Interviewer: The target is an RNA polymerase sigma factor from Lactobacillaceae, possibly a single domain of it.

Target sequence: MELRGYLIKRGASLEVAEDIVQDTFMKVLEMELVLPPEKLRPYLYRIVWSTYIDWCRRENRWEQLVNEALGPNLETTSFPTSPFLIELTGSLRRLRPHEQQLLVYRYHQRWSMRRIARVLGTSPAAVKMRLQRLQRKLRKYLEED

Starting minibinder: SDDREFVKELKLKSGYTLKLYKSKVNGKSVYELEIYDKNGNQVPPSVELEYDEDDDDFDVIYTDPNFSPSQEAFFILLVQILLIP

Co-folded model of the target and the binder:
Amino acid sequence: MELRGYLIKRGASLEVAEDIVQDTFMKVLEMELVLPPEKLRPYLYRIVWSTYIDWCRRENRWEQLVNEALGPNLETTSFPTSPFLIELTGSLRRLRPHEQQLLVYRYHQRWSMRRIARVLGTSPAAVKMRLQRLQRKLRKYLEED
Amino acid sequence: SDDREFVKELKLKSGYTLKLYKSKVNGKSVYELEIYDKNGNQVPPSVELEYDEDDDDFDVIYTDPNFSPSQEAFFILLVQILLIP
Repeated sequence: MELRGYLIKRGASLEVAEDIVQDTFMKVLEMELVLPPEKLRPYLYRIVWSTYIDWCRRENRWEQLVNEALGPNLETTSFPTSPFLIELTGSLRRLRPHEQQLLVYRYHQRWSMRRIARVLGTSPAAVKMRLQRLQRKLRKYLEED
Repeated sequence: SDDREFVKELKLKSGYTLKLYKSKVNGKSVYELEIYDKNGNQVPPSVELEYDEDDDDFDVIYTDPNFSPSQEAFFILLVQILLIP
């Protein structure tokens, strides 16, 4: 299955990948979610990925998690060798590990500022300021001089 | 799309250009991100996001159906990069 293969490519065991995908489908069916077909697949990928991220966090696999979420393992179906995606990936890898981790929490896990602040032992305002600094740093890496 | 407002443009070192547009749908801000290659041709993907003011976050309305969650995350990040002062 495509979702299962996606997780396996990113380091999940077959058993973990199967459990996560099964749990995701059960959740979707129980919620009676109504989405257009073009939005359902991205939604499913979001759920399985966030579930896997949570599993990795519980298993203390932070370094692997950051590399899988933001590293060169990013896939595209339309243009796998696109200079645009290569530039994005390269810019993200120039960030420090803690900076990359913050982006995983915010953008892959979709954690609120309050949840990130609690995990990092800081305030939501401080998290927002750190995210803005990262966004400006990435813009500088990407922007034409 | 019809009454959308141009928000910002960012030219990348690769020669690609990001263009961000904003519109209002049902009282909520909707952002559209478009990507242009070196020749000025629009290339996939096209991404539409709805801004959630309560959570200071974005909900994906539309994206390429073959996108992974990691690719979606990058495009949400790009929209925020374009929006910061």

Designer: Every structure and outcome here is a computed prediction, with no experimental confirmation.

Interviewer: Summarise the predicted binding consequence of F75Y/L77W/I84Y.

Designer: Greatly reduced binding. The binder's Leu77 sits in its helix against the target's Leu103, Tyr107 and Leu138; tryptophan reaches Leu92 but gives up Leu138. Near the binder's tail, Tyr84 loses isoleucine's contact with target Arg136 and its backbone hydrogen bond to Arg139. Tyr75 keeps target Phe84 and adds Leu85. The larger side chains may fit poorly, though I can't single one out.

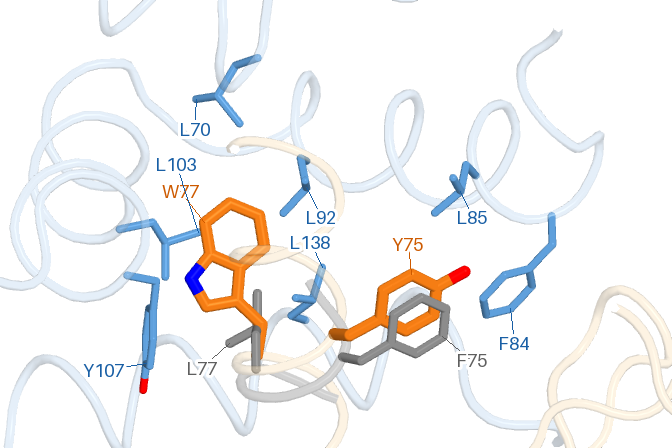
L77W and F75Y near target Phe84, Leu92 and Tyr107, with old side chains gray, new ones orange and target residues blue. These views use one predicted model apiece and draw its polar contacts as dashes; the description keeps to bonds found in a majority of the models.

Interviewer: Is L10Y/Q71R/I84L expected to increase affinity?

Designer: No, a large decrease is expected. The binder's helical Arg71 gains hydrogen bonds to the target backbone at Leu74 and Phe79, and Leu84 keeps isoleucine's contacts. However, Tyr10 on the first strand loses target Arg139, and the neighbouring Lys11 and Lys13 lose backbone hydrogen bonds to the target's end. That loosening may outweigh the gains.

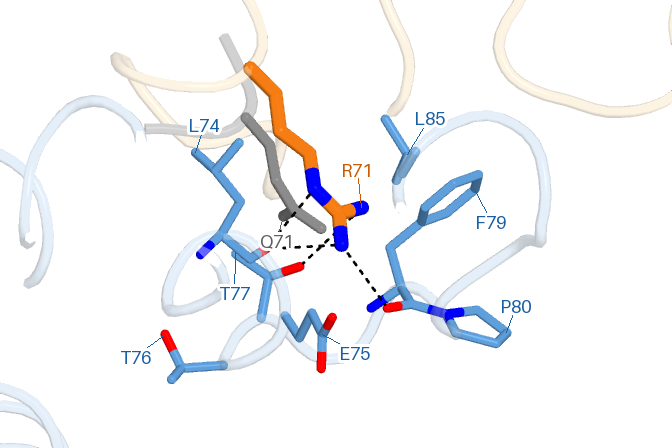
Q71R beside target Leu74, Phe79 and Leu85.

Interviewer: Does L10Y/P65Q/L77F leave binding intact in the prediction?

Designer: No, it impairs binding severely. The binder can't be placed reliably, so I have no new contacts to interpret. Its Pro65 has no consistent partner in the parent sequence, whereas Leu10 and Leu77 both touch the target, making their replacements the likelier suspects.

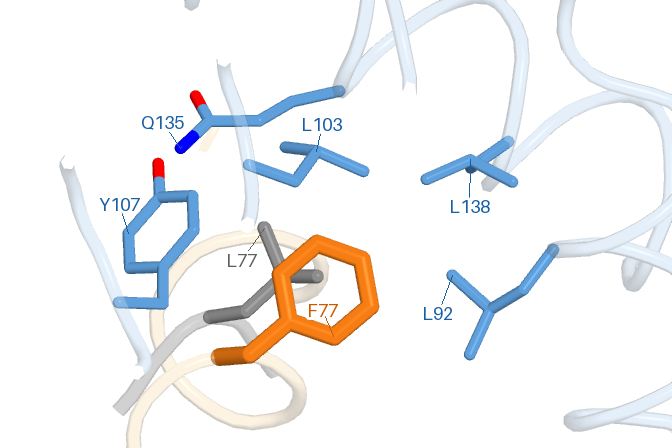
L77F with target Leu103, Tyr107 and Leu138.

Interviewer: What is the predicted consequence of L12Y/F58M/D64G?

Designer: Essentially unaltered binding. On the binder's first strand, Tyr12 preserves leucine's contacts with target Phe84 and Leu142 and adds hydrogen bonds to the backbone of Glu87 and Leu88, while nearby bonds are lost. Binder position 58 bonds to target Arg110 through its backbone, which methionine does equally well. Position 64 stays off the interface.

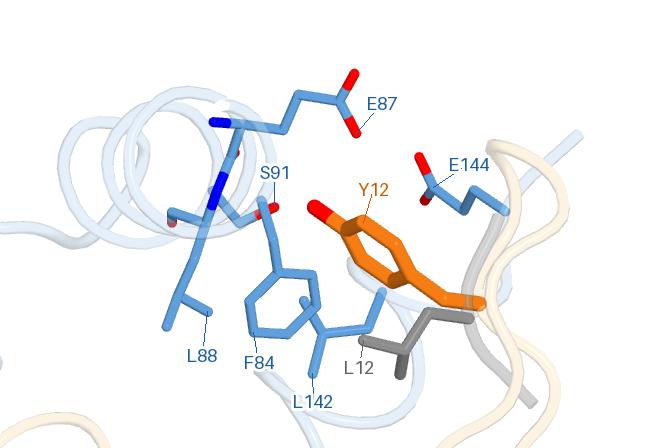
L12Y among target Phe84, Glu87, Leu88 and Leu142.

Interviewer: Should we expect higher affinity from S14A/F58I/E72M?

Designer: No, a decrease is expected. The binder's loop residue Ser14 hydrogen-bonds to target Glu87 through both side chain and backbone. Alanine has no hydroxyl and loses both bonds, and binder Lys13 lets go of Glu87 too. Ile58 retains the backbone bond and Met72 finds no partner, so the loop is the plausible cause.

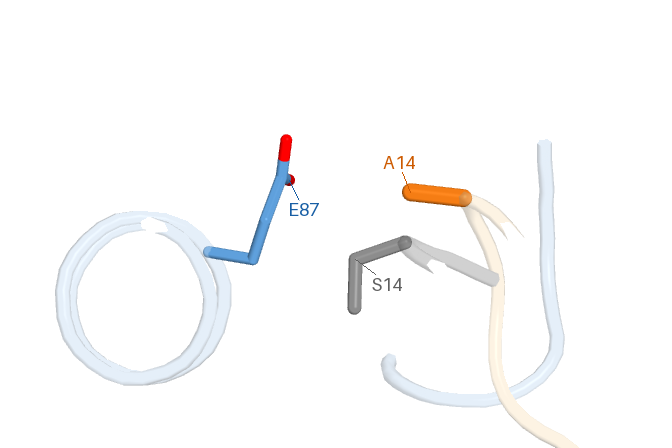
S14A opposite target Glu87.

Interviewer: Is binding predicted to survive S14A/I81Q?

Designer: No, it is badly impaired, and no dependable arrangement of the complex emerges. Besides removing the serine hydroxyl, this design replaces the binder's helical Ile81, which nestles against target Gln135, Leu138 and Arg139. Polar glutamine probably suits that surface of leucine and side-chain carbons poorly.

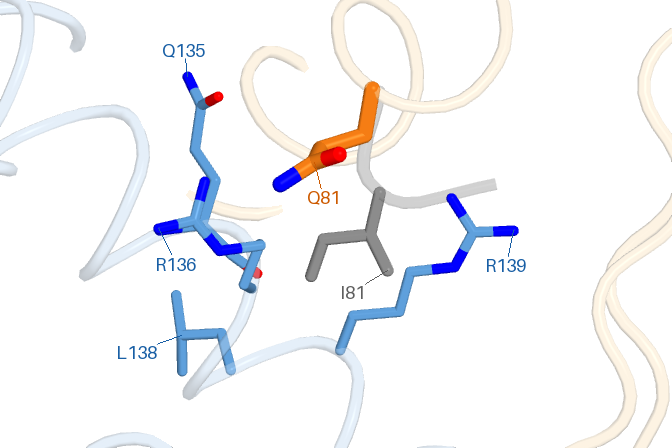
I81Q near target Gln135, Leu138 and Arg139.

Interviewer: Summarise what S70E/I76R does to predicted binding.

Designer: Enhanced binding, so this becomes the parent sequence. Early in the binder's helix, Glu70 trades serine's hydrogen bond to the target's Ala69 backbone for a salt bridge with Arg10 and contact with His108. Where isoleucine rested against target Tyr107, Arg76 bonds to that residue's backbone and lies along Arg110, despite their like charges. The binder's Asp59 also pairs with Arg110. These polar links appear to outweigh the hydrogen bonds that binder Gln80 loses.

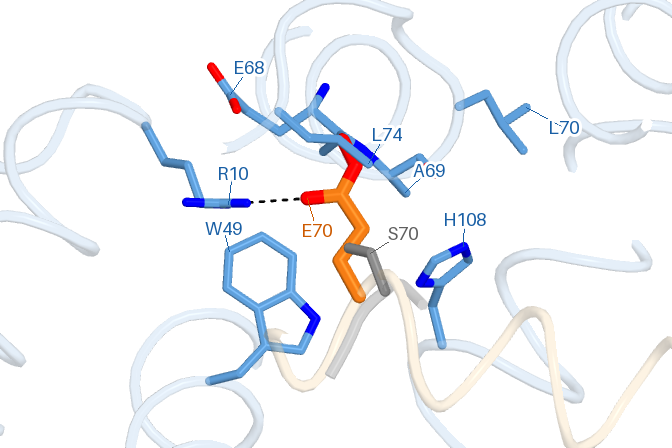
S70E with target Arg10, Ala69 and His108.

Interviewer: Is Y62K/R76I expected to raise affinity?

Designer: No, a decrease is expected. Binder Ile76 touches target Tyr107 and Arg110, and the binder's Gln80 recovers its hydrogen bonds, but isoleucine cannot make arginine's bond to the Tyr107 backbone. That suggests Arg76 matters. Binder Tyr62 only grazes the target, though replacing it could affect the binder's own sheet.

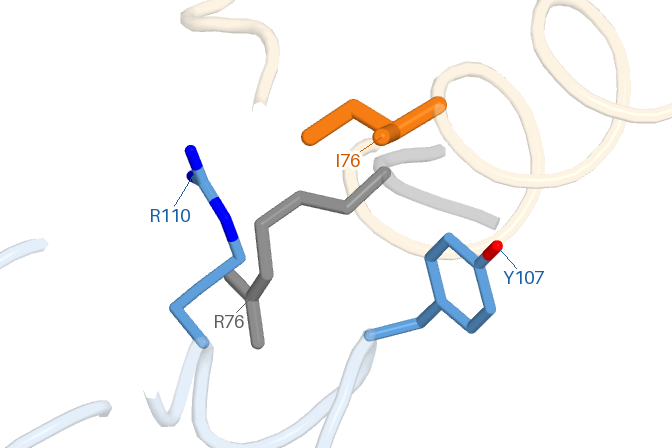
R76I beside target Tyr107 and Arg110.

Interviewer: Does E70D/F75V/R76E leave predicted binding intact?

Designer: No, it impairs it greatly. Binder Glu76 forms a salt bridge with target Arg110, but the bond to the Tyr107 backbone disappears, as does binder Asp59's pairing with Arg110. The shorter Asp70 hydrogen-bonds to target His108 and loses Arg10, while Val75 no longer reaches target Phe84. One new charge pair apparently cannot cover those losses.

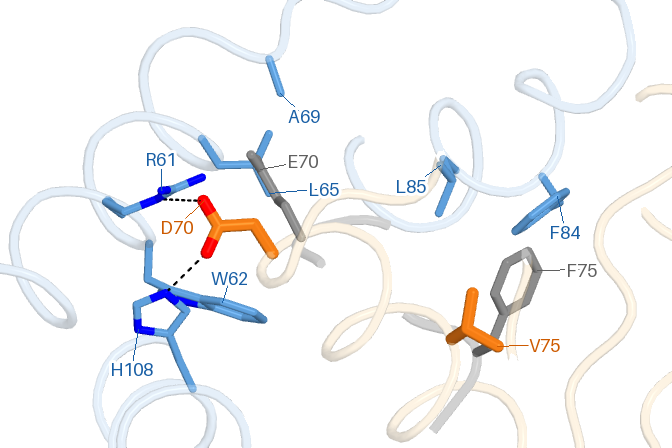
E70D and F75V with target His108 and Phe84.

Interviewer: What binding consequence is predicted for L10F/L12I/S68P?

Designer: Little or no change. Binder Phe10 keeps target Arg139 and Glu143 and adds Leu142, Ile12 trades Leu142 for Phe84, and the loop's Pro68 meets Phe79. The first strand seems to accept these hydrophobic exchanges. The parent sequence stays as it is.

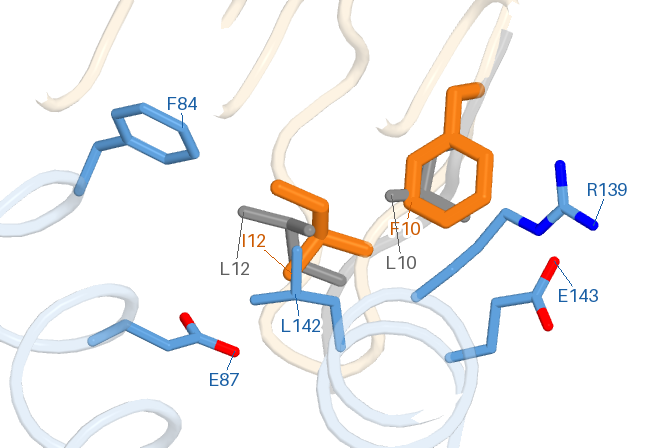
L10F and L12I near target Phe84, Arg139 and Leu142.

Interviewer: Is an affinity gain expected from L12F/Q80H/I84V?

Designer: Yes, an increase is expected, and all three mutations enter the parent sequence. Binder Phe12 spans target Phe84, Glu87 and Leu142, where leucine touched only Leu142. In the helix, His80 adds a hydrogen bond to target Tyr107 and contact with Gln135. Val84 keeps isoleucine's contacts and adds Gln135. Binder Glu70 also pairs with target Arg57. Each mutation plausibly improves the fit, but their shares can't be separated.

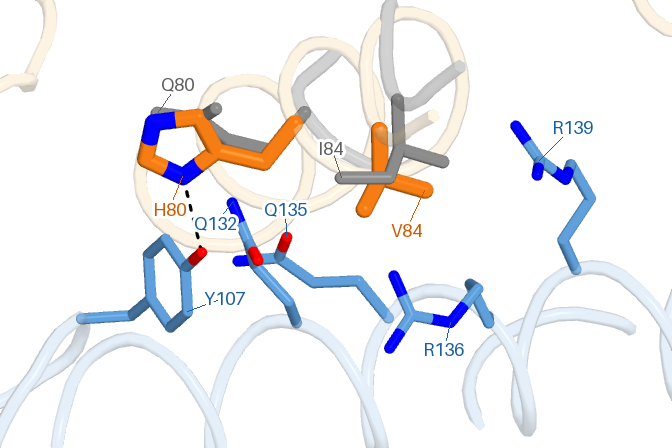
I84V and Q80H with target Tyr107, Gln135 and Arg136.

Interviewer: Does predicted binding hold up under F75M/R76E?

Designer: No, it is strongly impaired, and the binder shifts position. Its Met75 leaves target Phe84 for Phe79. Glu76 again gains a salt bridge to target Arg110 and loses the bond to the Tyr107 backbone. Both designs containing Glu76 also remove Phe75, so either mutation could be responsible.

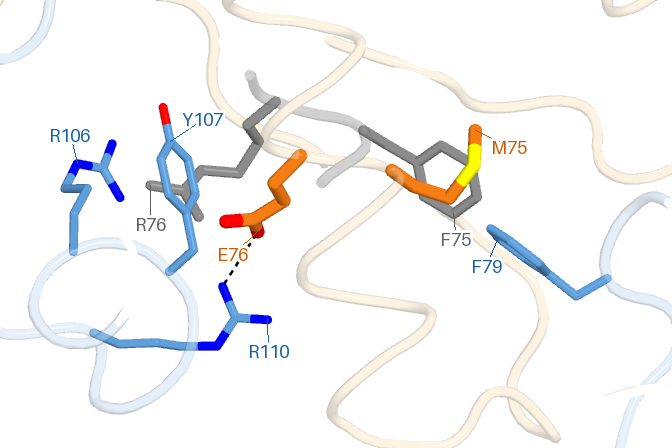
R76E and F75M near target Phe79, Tyr107 and Arg110, with the old binder laid onto the new pose.

Interviewer: Summarise the predicted effect of L77M/V84E.

Designer: Much weaker binding. Binder Met77 gains target Leu103 but loses Leu138. Glu84 forms a salt bridge with target Arg136 while giving up valine's close contact with Gln135, and binder Glu70 loses Arg57. I infer that a snug fit matters more here than an added charge pair.

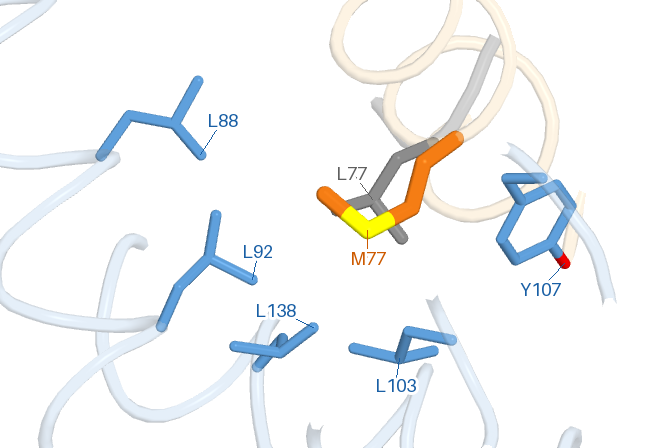
L77M among target Leu92, Leu103, Tyr107 and Leu138.

Interviewer: Is K11R/L77V/L78I expected to strengthen binding?

Designer: No, a decrease is expected. Binder Val77 keeps target Tyr107 but falls short of Leu92 and Leu138, while Ile78 keeps Leu88 and loses Phe84. Both are beta-branched, which helices tend to disfavour, and they probably fill this hydrophobic surface less well. Binder position 11 only brushes the target with either residue.

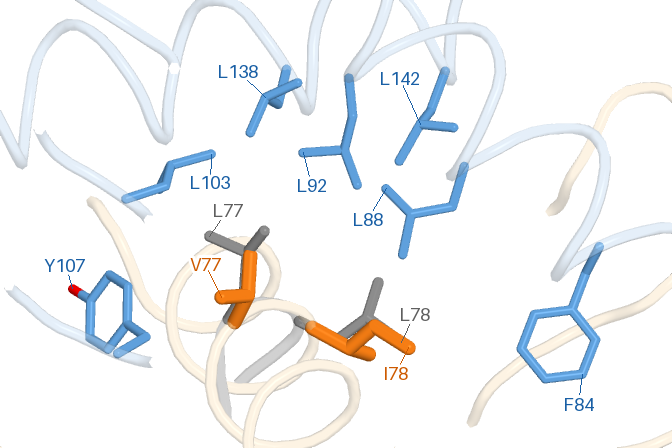
L77V and L78I facing target Phe84, Leu88, Leu92 and Leu138.

Interviewer: Does F12G/I81T preserve binding in the prediction?

Designer: No, it impairs it. With no side chain, binder Gly12 gives up target Phe84 and Leu142. Thr81 retains Leu138 and Arg139 but loses Gln135, Leu142 and its backbone bond to Arg139. Both mutations strip hydrophobic bulk from around target Leu142, a likely reason for the decline.

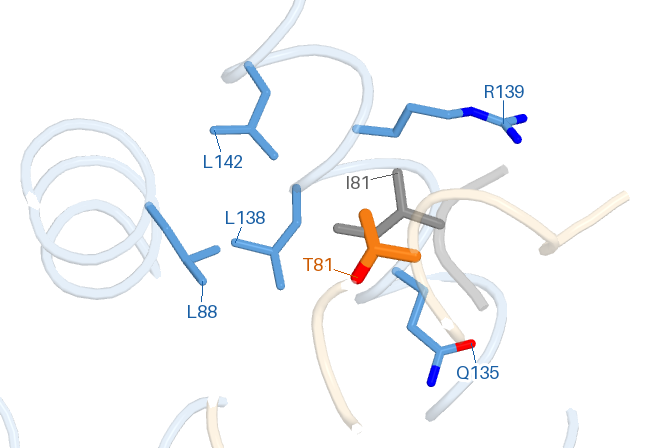
I81T near target Gln135, Leu138, Arg139 and Leu142.

Interviewer: What is the predicted outcome of F12V/K13R/Y16W?

Designer: About the same binding, although the binder sits differently. Its Val12 still touches target Phe84 and Leu142. Arg13 keeps lysine's backbone bond to Leu142 and adds a salt bridge to Asp145, and Trp16 on the second strand covers Phe84 as well as Pro83. These gains may offset binder Glu70's loss of target Arg57. The parent sequence is kept.

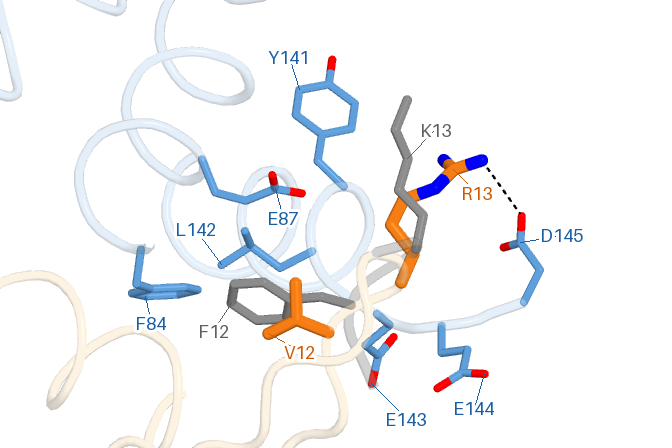
K13R and F12V with target Phe84, Leu142 and Asp145.

Interviewer: Is F12M/I35V/F74Q expected to increase affinity?

Designer: No, no real change is expected. Binder Met12 reproduces phenylalanine's contacts, and Val35 still meets target Phe84. In the helix, Gln74 loses target Ala69 and Leu92 but keeps Leu88, gains Leu85 and hydrogen-bonds to the backbone of Leu70 and Gly71. Having backbone partners in reach may make a polar residue acceptable there.

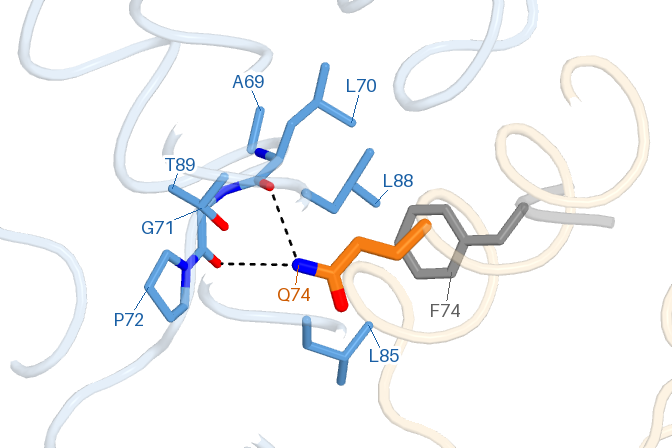
F74Q beside target Leu70, Gly71, Leu85 and Leu88.

Interviewer: Which design is best overall?

Designer: The one carrying L12F/S70E/I76R/Q80H/I84V, predicted to bind far better than the start, with a confidently modelled interface.

Final sequence: SDDREFVKELKFKSGYTLKLYKSKVNGKSVYELEIYDKNGNQVPPSVELEYDEDDDDFDVIYTDPNFSPEQEAFFRLLVHILLVP

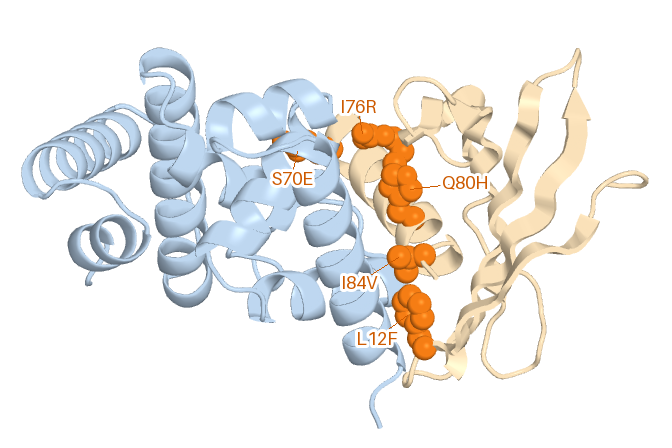
The whole final complex, with the target pale blue, the binder pale orange and the side chains that differ from the start as orange spheres.

Interviewer: What does this target want from a binder?

Designer: The predictions favor a helix with a closely fitted hydrophobic face: binder Phe75 and Leu78 against target Phe84, Leu77 between Leu92, Tyr107 and Leu138, and Ile81 against Leu138, Arg139 and Leu142. Every design altering those positions fares worse, though always with other mutations present.

Around that face, they favor binder Glu70 near a target arginine, Arg76 and His80 hydrogen-bonding to target Tyr107, and a compact Val84 beside Gln135 and Arg136. The binder's acidic stretch from Asp55 to Asp59 engages target Arg106 and Arg110. Binder position 12 needs enough side chain to reach target Phe84 and Leu142 but accepts several shapes, and Ser14 supplies a hydroxyl for target Glu87.

They argue against resizing binder Leu77, making position 81 polar, emptying position 12, or placing tyrosine at position 10. Glutamate at binder position 76 or 84 also looks unpromising, since each forms a salt bridge only in designs predicted to bind much more weakly.